# Antibody Fv substitutions against a polymerase nucleotidyl transferase domain

The target is a polymerase nucleotidyl transferase domain-containing protein from unclassified Elusimicrobiota.

Target sequence: MIDQEIVNRTIPILKSYGVARASIFGSFVRGEQTPKSDIDLLIQPPLGMTLFGLGGLCSDLEDALHRPVDLVQYDFIKPSLRKTIMNEKIDIL

Starting Fv, numbered sequentially along each chain: VH: EVQLVQSGAEVKKPGASVKVSCKASGYTFTEYHMSWVRQAPGQRLEWMGYITGKSGMAKYNEKFTGRVTITRDTSASTAYMELSSLRSEDTAVYYCARIGKYDDEDYGGYFDYWGQGTLVTVSS VL: DIQMTQSPSSLSASVGDRVTITCRASQDVDDQLNWYQQKPGKAPKLLLYYATNLQSGVPSRFSGSGSGTDYTLTISSLQPEDFATYFCQQDFEYPFTFGGGTKVEIK

The predicted pose of the binder on its target:
């Protein structure tokens, strides 16, 4: 499976930004990833996190995982994908 | 009981701004998103945007081209909507409406409780 | 934007009648379709969400059906308090959009 390495590298970075809730979803959970696939993460940002903070978090995750990262907030899941994402996600934090 | 109580009616001139408040009670304010919806006389309802409960970030209908700002004060359990550069076609009743949940962390996009509405009249 | 078209725009009915209102979306909304009732001078009231789920406190004479692009609100036996305007709304994609409404009047 995934990718305990992905999880192990992700959690410390999330915690350093004050993120206490996160999940992984998408192709990496389904085993359908390609060399071009992003790692898809759901996060709950802490109160007061700015767009700059989210950008910094994304950049640090990409550096640590050596792969593009797509950060999605639980509160802003694209409505047309909500059912799919909520059914497939695996909670990591 | 969930209640959403809005500020009173406003009369404004073109070019002005209006800020409508929506005080919530009967639930934990930060656990739900709050939406704003308007209805011009004889017209359909029109979604303006919402603010998230936990993080306080807003999502807007792009139709309003940056004229709308949605904020909140969590200590007062109050959401706000400000519409700037008012035009006569902005004359409408403005509602706050809470976004419902399917489950504890699974939000829908339906509006389960509504404020009483705030009439904003824009006239020269 | 997803366009929501309701039909009819108005209808006349008697107490006890079965009333059917339709809502058509310009694309598949995967049951992410909600229904509201609005009386003159009042805020809308949620009746149904996710096409078929009855909101708490709403009488069982209201029901929803449909899939894809075509959805229906049914009132099985119209009551005096049901004379109002009814709106559908999609929450499948932003911006959330509403139908133009169906006014149900006394015959």
């Amino acid at each position: 499976m995934i990718d305990q390495e992905i999880v192990n590298r992700t959690i410390p970075i999330l915690k350093s930004y004050g993120v206490a809730r996160a999940s992984i979803f998408g192709s990496f959970v389904r085993g359908e990833q390609t060399p071009k696939s992003d790692i898809d993460l759901l996060i709950q940002p802490p109160l007061g996190m700015t767009l700059f903070g989210l950008g910094g978090l994304c950049s640090d995750l990409e550096d640590a995982l050596h792969r593009p990262v797509d950060l999605v907030q639980y509160d802003f899941i694209k409505p047309s994908l909500r059912k799919t994402i909520m059914n497939e996600k695996i909670d990591i934090l | 009981e969930v209640q959403l109580v809005q500020s009173g009616a406003e009369v404004k001139k073109p070019g002005a701004s209006v800020k409508v408040s929506c005080k919530a009670s009967g639930y934990t304010f930060t656990e739900y998103h709050m939406s704003w919806v308007r209805q011009a006389p004889g017209q359909r309802l029109e979604w303006m945007g919402y603010i998230t409960g936990k993080s306080g970030m807003a999502k807007y209908n792009e139709k309003f081209t940056g004229r709308v700002t949605i904020t909140r004060d969590t200590s007062a359990s109050t959401a706000y909507m400000e519409l700037s550069s008012l035009r006569s076609e902005d004359t409408a009743v403005y509602y706050c409406a809470r976004i419902g949940k399917y489950d504890d962390e699974d939000y829908g996009g339906y509006f389960d409780y509504w404020g009483q509405g705030t009439l904003v009249t824009v006239s020269s | 934007d997803i366009q929501m078209t309701q039909s009819p725009s108005s209808l006349s009915a008697s107490v006890g009648d079965r009333v059917t209102i339709t809502c058509r979306a310009s694309q598949d909304v995967d049951d992410q379709l909600n229904w509201y009732q609005q009386k003159p001078g009042k805020a809308p009231k949620l009746l149904l969400y996710y096409a078929t789920n009855l909101q708490s406190g709403v009488p069982s004479r209201f029901s929803g059906s449909g899939s894809g692009t075509d959805y229906t609100l049914t009132i099985s036996s119209l009551q005096p308090e049901d004379f109002a305007t009814y709106f559908c709304q999609q929450d499948f994609e932003y911006p959330f959009t509403f139908g133009g409404g169906t006014k149900v009047e006394i015959k």

All structures and effects described here are computed, and none has been confirmed by experiment.

## Heavy-chain loops near target F76, R21 and Q44

Step 1 is heavy-chain K59→E in CDR-H2, which appears neutral for predicted binding. The lysine rests against target F76, a loop residue that the shorter glutamate only grazes. Heavy-chain Y50 also loses its hydrogen bond to the backbone of target D75. Neither contact seems essential, and the starting design remains the current lead.

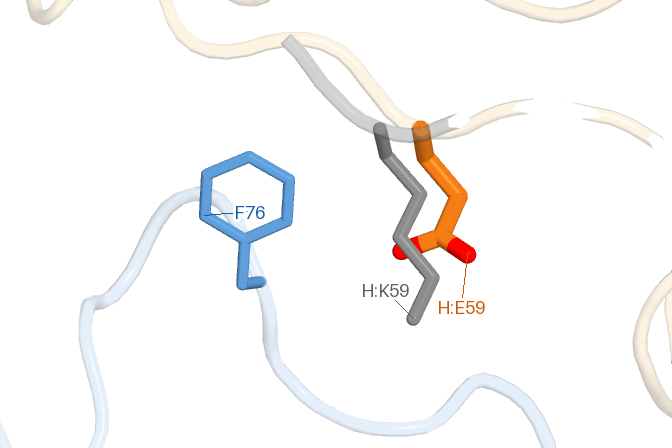
Heavy-chain K59→E beside target F76, with the old side chain in gray, the new one in orange and target residues in blue. Dashes in these pictures mark polar contacts in a single prediction; some don't hold up in repeat predictions, and the text doesn't count them.

In step 2, with heavy-chain E105→G in CDR-H3, the modelled complex seems more loosely bound. The glutamate lies against R21, on a target strand, and forms a salt bridge with it. The glycine variant cannot be placed reliably on the target. Removing the side chain probably costs useful contact and may make the loop more flexible, so E105 stays.

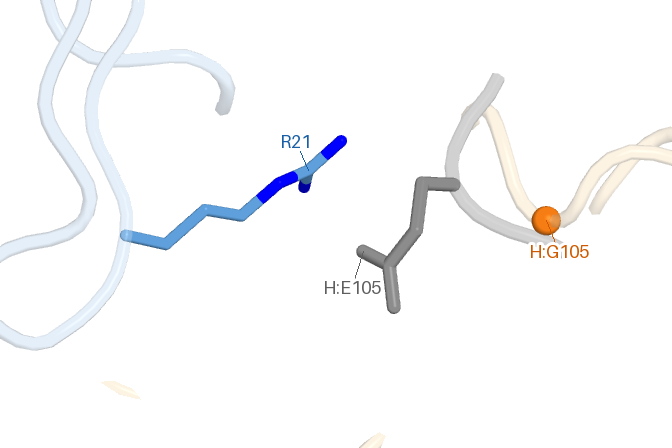
Heavy-chain E105→G beside target R21.

If step 3, heavy-chain S55→Y in CDR-H2, goes ahead, the current lead is expected to remain the better binder. The serine sits at the edge of contact with target Q44, L47, Q73 and D75, and the tyrosine variant has no dependable binding pose. A large ring may not fit this space, and the substitution is dropped.

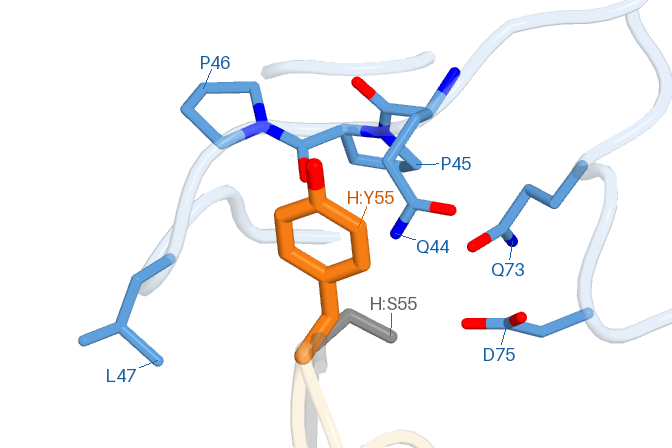
Heavy-chain S55→Y laid onto the earlier design's pose, with target Q44, P45, P46, L47, Q73 and D75.

## CDR-L3 and CDR-H3 around target P79 and R82

The predicted binding verdict for step 4, light-chain D91→H in CDR-L3, is a decline. The aspartate only brushes target P79, yet with histidine the placement of the Fv becomes uncertain. So faint a contact does not explain the loss. D91 is kept.

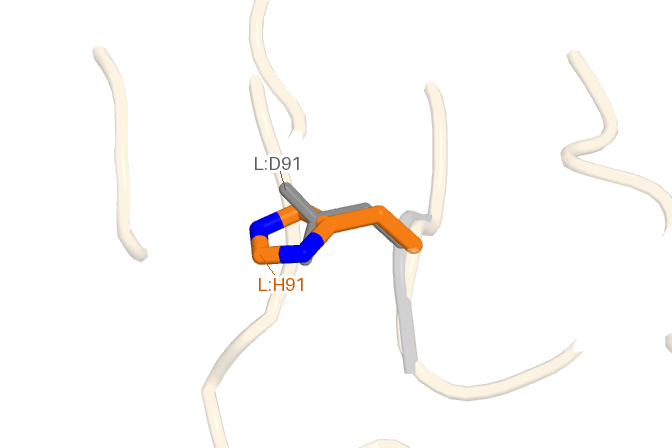
Light-chain D91→H laid onto the earlier design's pose, with no target residue close enough to be drawn.

The computed binding call for step 5, light-chain Y94→W in CDR-L3, is a gain. The tyrosine packs against P79, a helical residue of the target. Tryptophan keeps that contact and also reaches F76 and K78 in the preceding loop. Its broader ring plausibly covers more of the nonpolar surface offered by phenylalanine, proline and the lysine's carbon chain. This variant becomes the current lead.

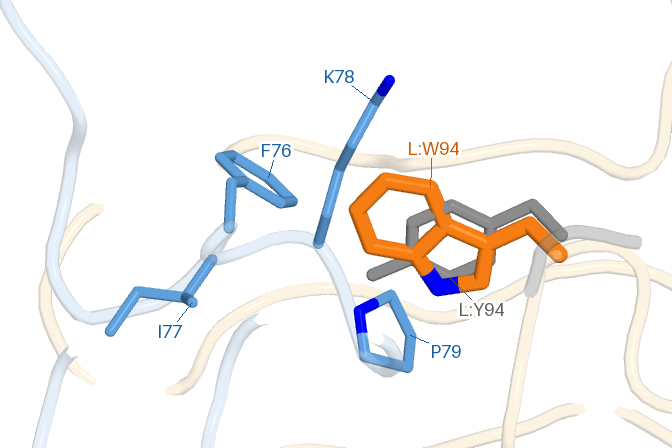
Light-chain Y94→W with target F76, I77, K78 and P79.

If step 6, heavy-chain D106→K in CDR-H3, is tested, it is predicted to come out far behind the current lead. The aspartate forms a salt bridge with target R82 and lies against M86, both helical residues. The lysine variant yields no trustworthy pose. Reversing the charge likely turns attraction to the arginine into repulsion, and D106 stays.

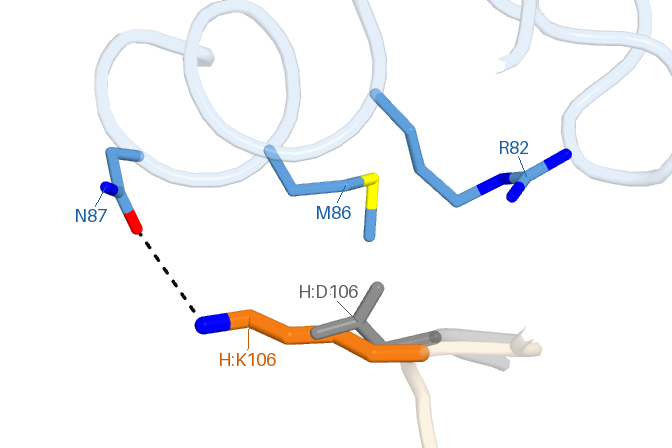
Heavy-chain D106→K with target R82, M86 and N87.

Step 7, light-chain D91→T, appears to compromise predicted binding. As with histidine, a marginal contact with target P79 gives way to an unresolved pose. Threonine is close to aspartate in size, so bulk alone is an unlikely cause. The aspartate's charge or its role in shaping the loop may matter, though the contacts do not settle this. It is retained.

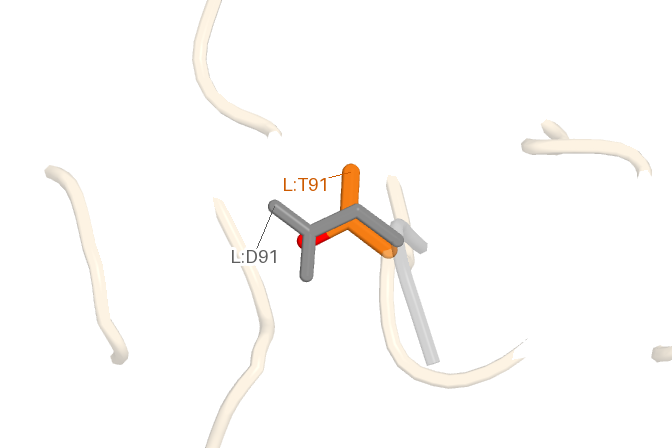
Light-chain D91→T, with no target residue near enough to be drawn.

In step 8, with light-chain F92→Y in CDR-L3, the modelled complex seems about as tightly bound. Both residues pack against target S80 and make a backbone-to-backbone hydrogen bond with it. That bond needs no particular side chain, and the added hydroxyl finds no new partner on the target. The current lead keeps F92.

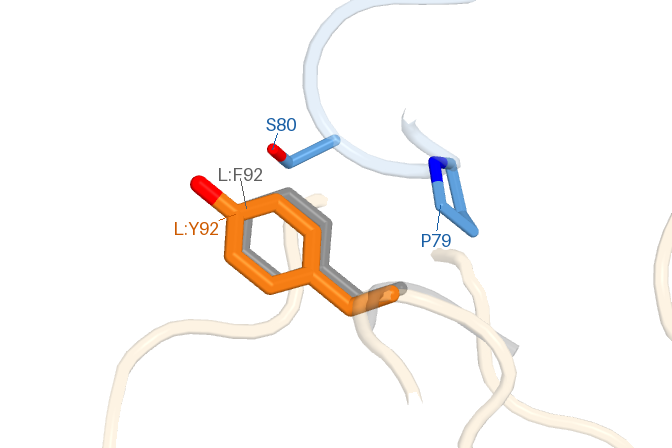
Light-chain F92→Y with target P79 and S80.

## Around the target's Y74, D75 and F76 loop

If step 9, heavy-chain Y50→L in CDR-H2, goes ahead, the current lead is expected to be roughly matched as a binder. The tyrosine hydrogen-bonds to the backbone of target D75 and packs against F76, whereas leucine only skims F76.

Elsewhere, heavy-chain E105 gains a salt bridge with target K89, heavy-chain Y107 gains a backbone hydrogen bond to target R82, and heavy-chain D106 loses contact with target M86. These shifts in CDR-H3 may offset the lost tyrosine contacts. Y50 stays.

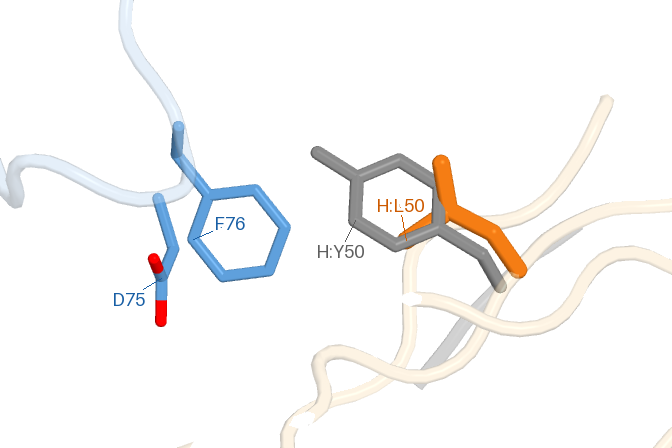
Heavy-chain Y50→L with target D75 and F76.

Step 10 pairs heavy-chain Y50→R with light-chain W94→I, and the predicted binding verdict is much worse. Both original rings touch target F76, with the tyrosine also bonding to the D75 backbone and the tryptophan covering K78 and P79. The variant has no reliable pose. Placing a charge beside F76 and shrinking the tryptophan could each hurt, but their effects cannot be separated. Neither is kept.

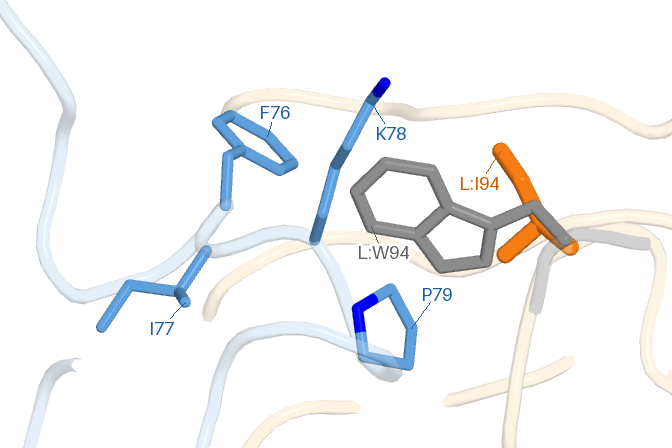
Light-chain W94→I laid onto the earlier design's pose, with target F76, I77, K78 and P79.

The computed binding call for step 11, heavy-chain T52→Y in CDR-H2, is a large loss. The compact threonine fits against target D75 and F76, while the tyrosine variant finds no convincing placement. The position probably has too little room for an aromatic ring, and the substitution is discarded.

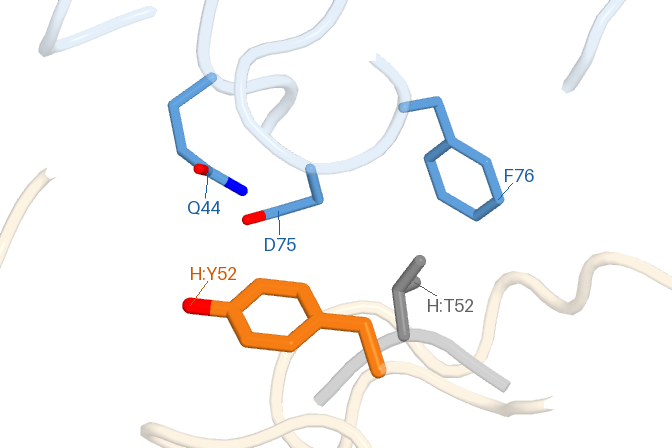
Heavy-chain T52→Y with target Q44, D75 and F76.

If step 12, heavy-chain E105→L, is tested, it is predicted to come out far ahead of the current lead. Leucine gives up the salt bridge with target R21 but still packs against that residue, and it adds contacts with Q44 and Y74. Heavy-chain H33 in CDR-H1 gains a hydrogen bond to target D75, and heavy-chain K54 now touches target L47.

Taken with the glycine result, this suggests that position 105 benefits from filling space more than from carrying charge. A nonpolar side chain suits the tyrosine ring and the carbon stems of arginine and glutamine. The variant becomes the current lead.

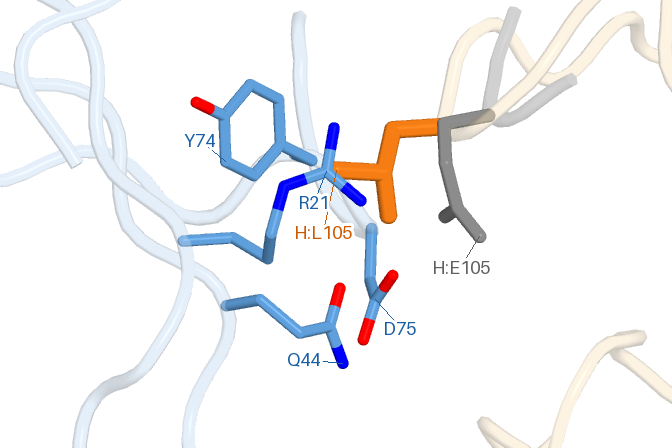
Heavy-chain E105→L with target R21, Q44, Y74 and D75.

Step 13 combines heavy-chain T52→V and S55→T, which together appear to boost predicted binding. Valine keeps the threonine's shape and its packing against target D75 and F76, with a methyl in place of the hydroxyl. Position 55 stays peripheral: serine grazes target P45, P46, M49, Q73 and D75, and threonine grazes Q44, P45 and D75.

Heavy-chain Y107 gains contact with target D75, while heavy-chain K54 loses target L47. A less polar neighbour may suit F76, but neither substitution can be credited alone. Both enter the current lead.

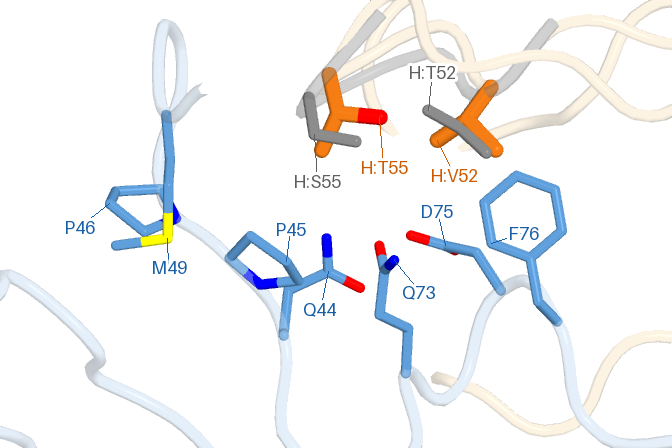
Heavy-chain S55→T and T52→V with target Q44, P45, P46, M49, Q73, D75 and F76.

In step 14, with heavy-chain K54→Y and D106→F, the modelled complex seems more loosely bound. Position 54, in CDR-H2, trades target Q44 for L47. Phenylalanine at 106 gives up the R82 salt bridge and packs against target Y74, I77, I85, M86 and K89. Target R82 instead makes a salt bridge with light-chain D91, plus backbone hydrogen bonds involving D91 and heavy-chain Y107, which loses its contact with target D75.

Broader packing therefore does not guarantee a better prediction. Losing the aspartate may be the cost, consistent with step 6, but K54→Y could also contribute. The pair is dropped.

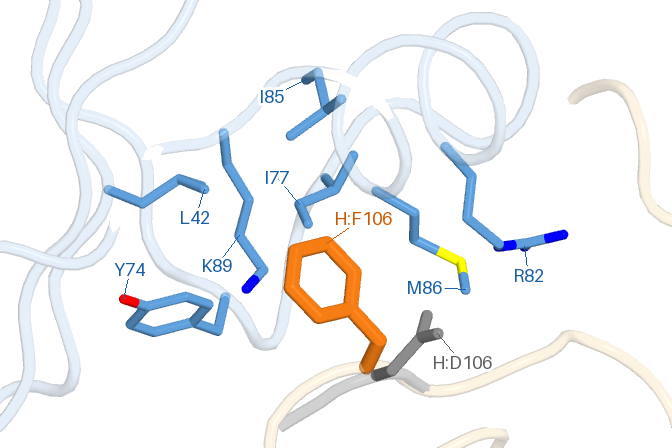
Heavy-chain D106→F with target L42, Y74, I77, R82, I85, M86 and K89.

If step 15, heavy-chain Y50→I, goes ahead, the current lead is expected to stay the stronger binder. Isoleucine loses both the bond to the target D75 backbone and the packing against F76, and makes no lasting contact in return. Leucine was tolerated here in an earlier lead, so the difference may reflect isoleucine's branching near the backbone or the absence of compensating contacts. Y50 remains.

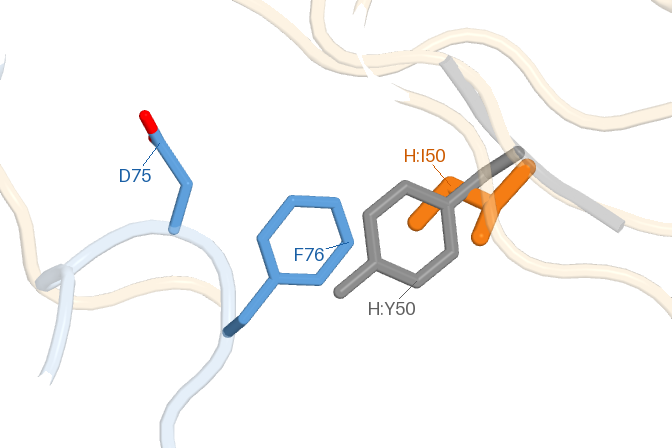
Heavy-chain Y50→I with target D75 and F76.

## The target's helical face at S80, R82 and K83

Step 16 pairs light-chain Y50→P in CDR-L2 with light-chain F92→L, and the predicted binding verdict is steady. Proline loses the tyrosine's hydrogen bond to target K83 and makes no consistent contact. Leucine preserves the packing and backbone bond with target S80.

Light-chain D30 gains a backbone hydrogen bond to target K83, and light-chain Q32 shifts its hydrogen bond from the target P79 backbone to K83. Heavy-chain Y107 adds a hydrogen bond to target D75. These replacements may cover the loss, and the current lead is unchanged.

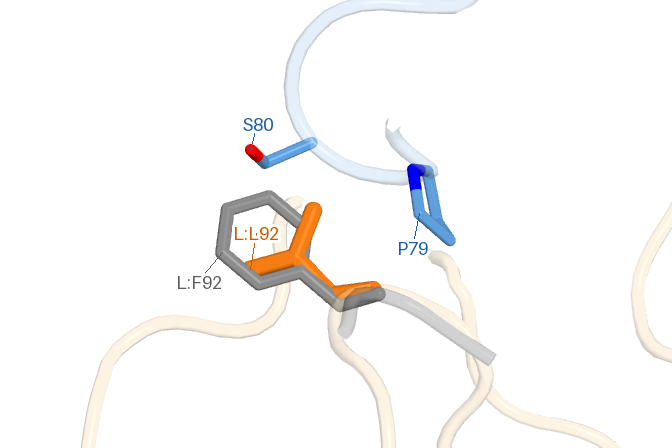
Light-chain F92→L with target P79 and S80.

The computed binding call for step 17, light-chain D30→G in CDR-L1, is essentially no change. The salt bridge with target K83 disappears, and glycine holds no contact of its own. This charge pair seems to add little, perhaps because water competes well for both partners. The current lead keeps D30.

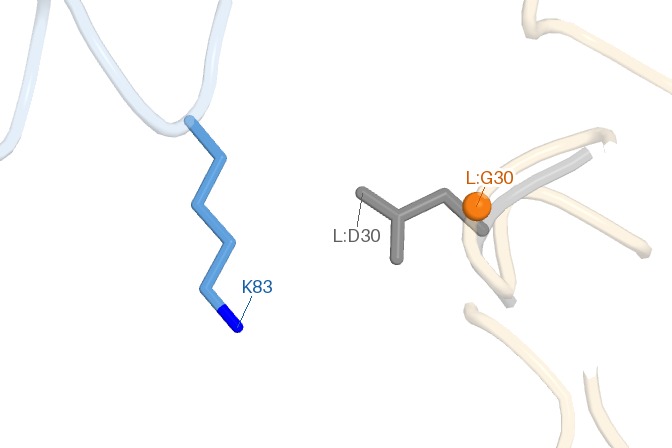
Light-chain D30→G beside target K83.

If step 18, heavy-chain Y102→D in CDR-H3, is tested, it is predicted to fall far behind the current lead. The tyrosine packs against target R82, while aspartate makes no sustained contact despite its complementary charge. Heavy-chain D106 also loses its salt bridge with R82, and heavy-chain K54 loses target Q44, although heavy-chain M57 gains target Q73. The ring may hold the arginine in position for D106. Y102 stays.

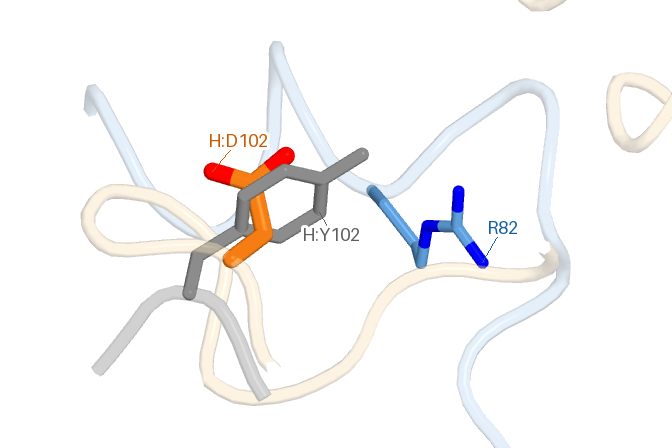
Heavy-chain Y102→D beside target R82.

## The complete interface

The best design overall comes from step 13 and carries heavy-chain T52→V, S55→T and E105→L with light-chain Y94→W. It is predicted to bind far better than the starting Fv, and its interface is modelled with confidence.

Final sequence: VH: EVQLVQSGAEVKKPGASVKVSCKASGYTFTEYHMSWVRQAPGQRLEWMGYIVGKTGMAKYNEKFTGRVTITRDTSASTAYMELSSLRSEDTAVYYCARIGKYDDLDYGGYFDYWGQGTLVTVSS VL: DIQMTQSPSSLSASVGDRVTITCRASQDVDDQLNWYQQKPGKAPKLLLYYATNLQSGVPSRFSGSGSGTDYTLTISSLQPEDFATYFCQQDFEWPFTFGGGTKVEIK

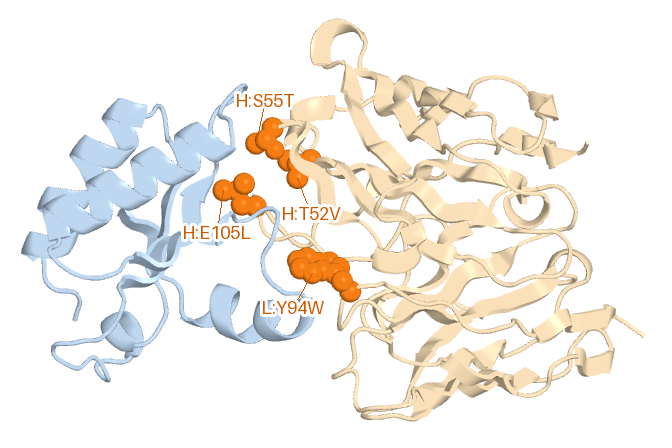
The whole final complex, with the target in pale blue, the binder in pale orange and side chains that differ from the start as orange spheres.

## What this target wants from a binder

The predictions favor broad, well-fitted packing across the target's stretch from Y74 to P79. Tryptophan at light-chain 94 covers F76 through P79, while heavy-chain H33, Y50, V52 and Y107 meet D75 or F76. Leucine at heavy-chain 105 brings the largest predicted gain and lies against target R21 and Y74. In the final model, neighbouring heavy-chain D104 supplies a salt bridge to R21.

At target R82, the predictions favor an aromatic ring at heavy-chain 102 together with an aspartate at heavy-chain 106. They also favor keeping light-chain D91, although its role is unclear. Heavy-chain 52 and 55 do best with compact side chains, with valine and threonine supported only as a pair.

Other positions look more forgiving. Light-chain 92 keeps its backbone bond to target S80 with each side chain tried, and heavy-chain 59 tolerates a charge reversal. The bonds from light-chain D30 and Y50 to target K83 each appear dispensable.

The predictions argue against tyrosine at heavy-chain 52 or 55, isoleucine at 50, glycine at 105, a positive charge at 106, and trading the ring at 102 for aspartate. Across this surface, they favor judging each charge pair individually and choosing nonpolar side chains that fit the available space.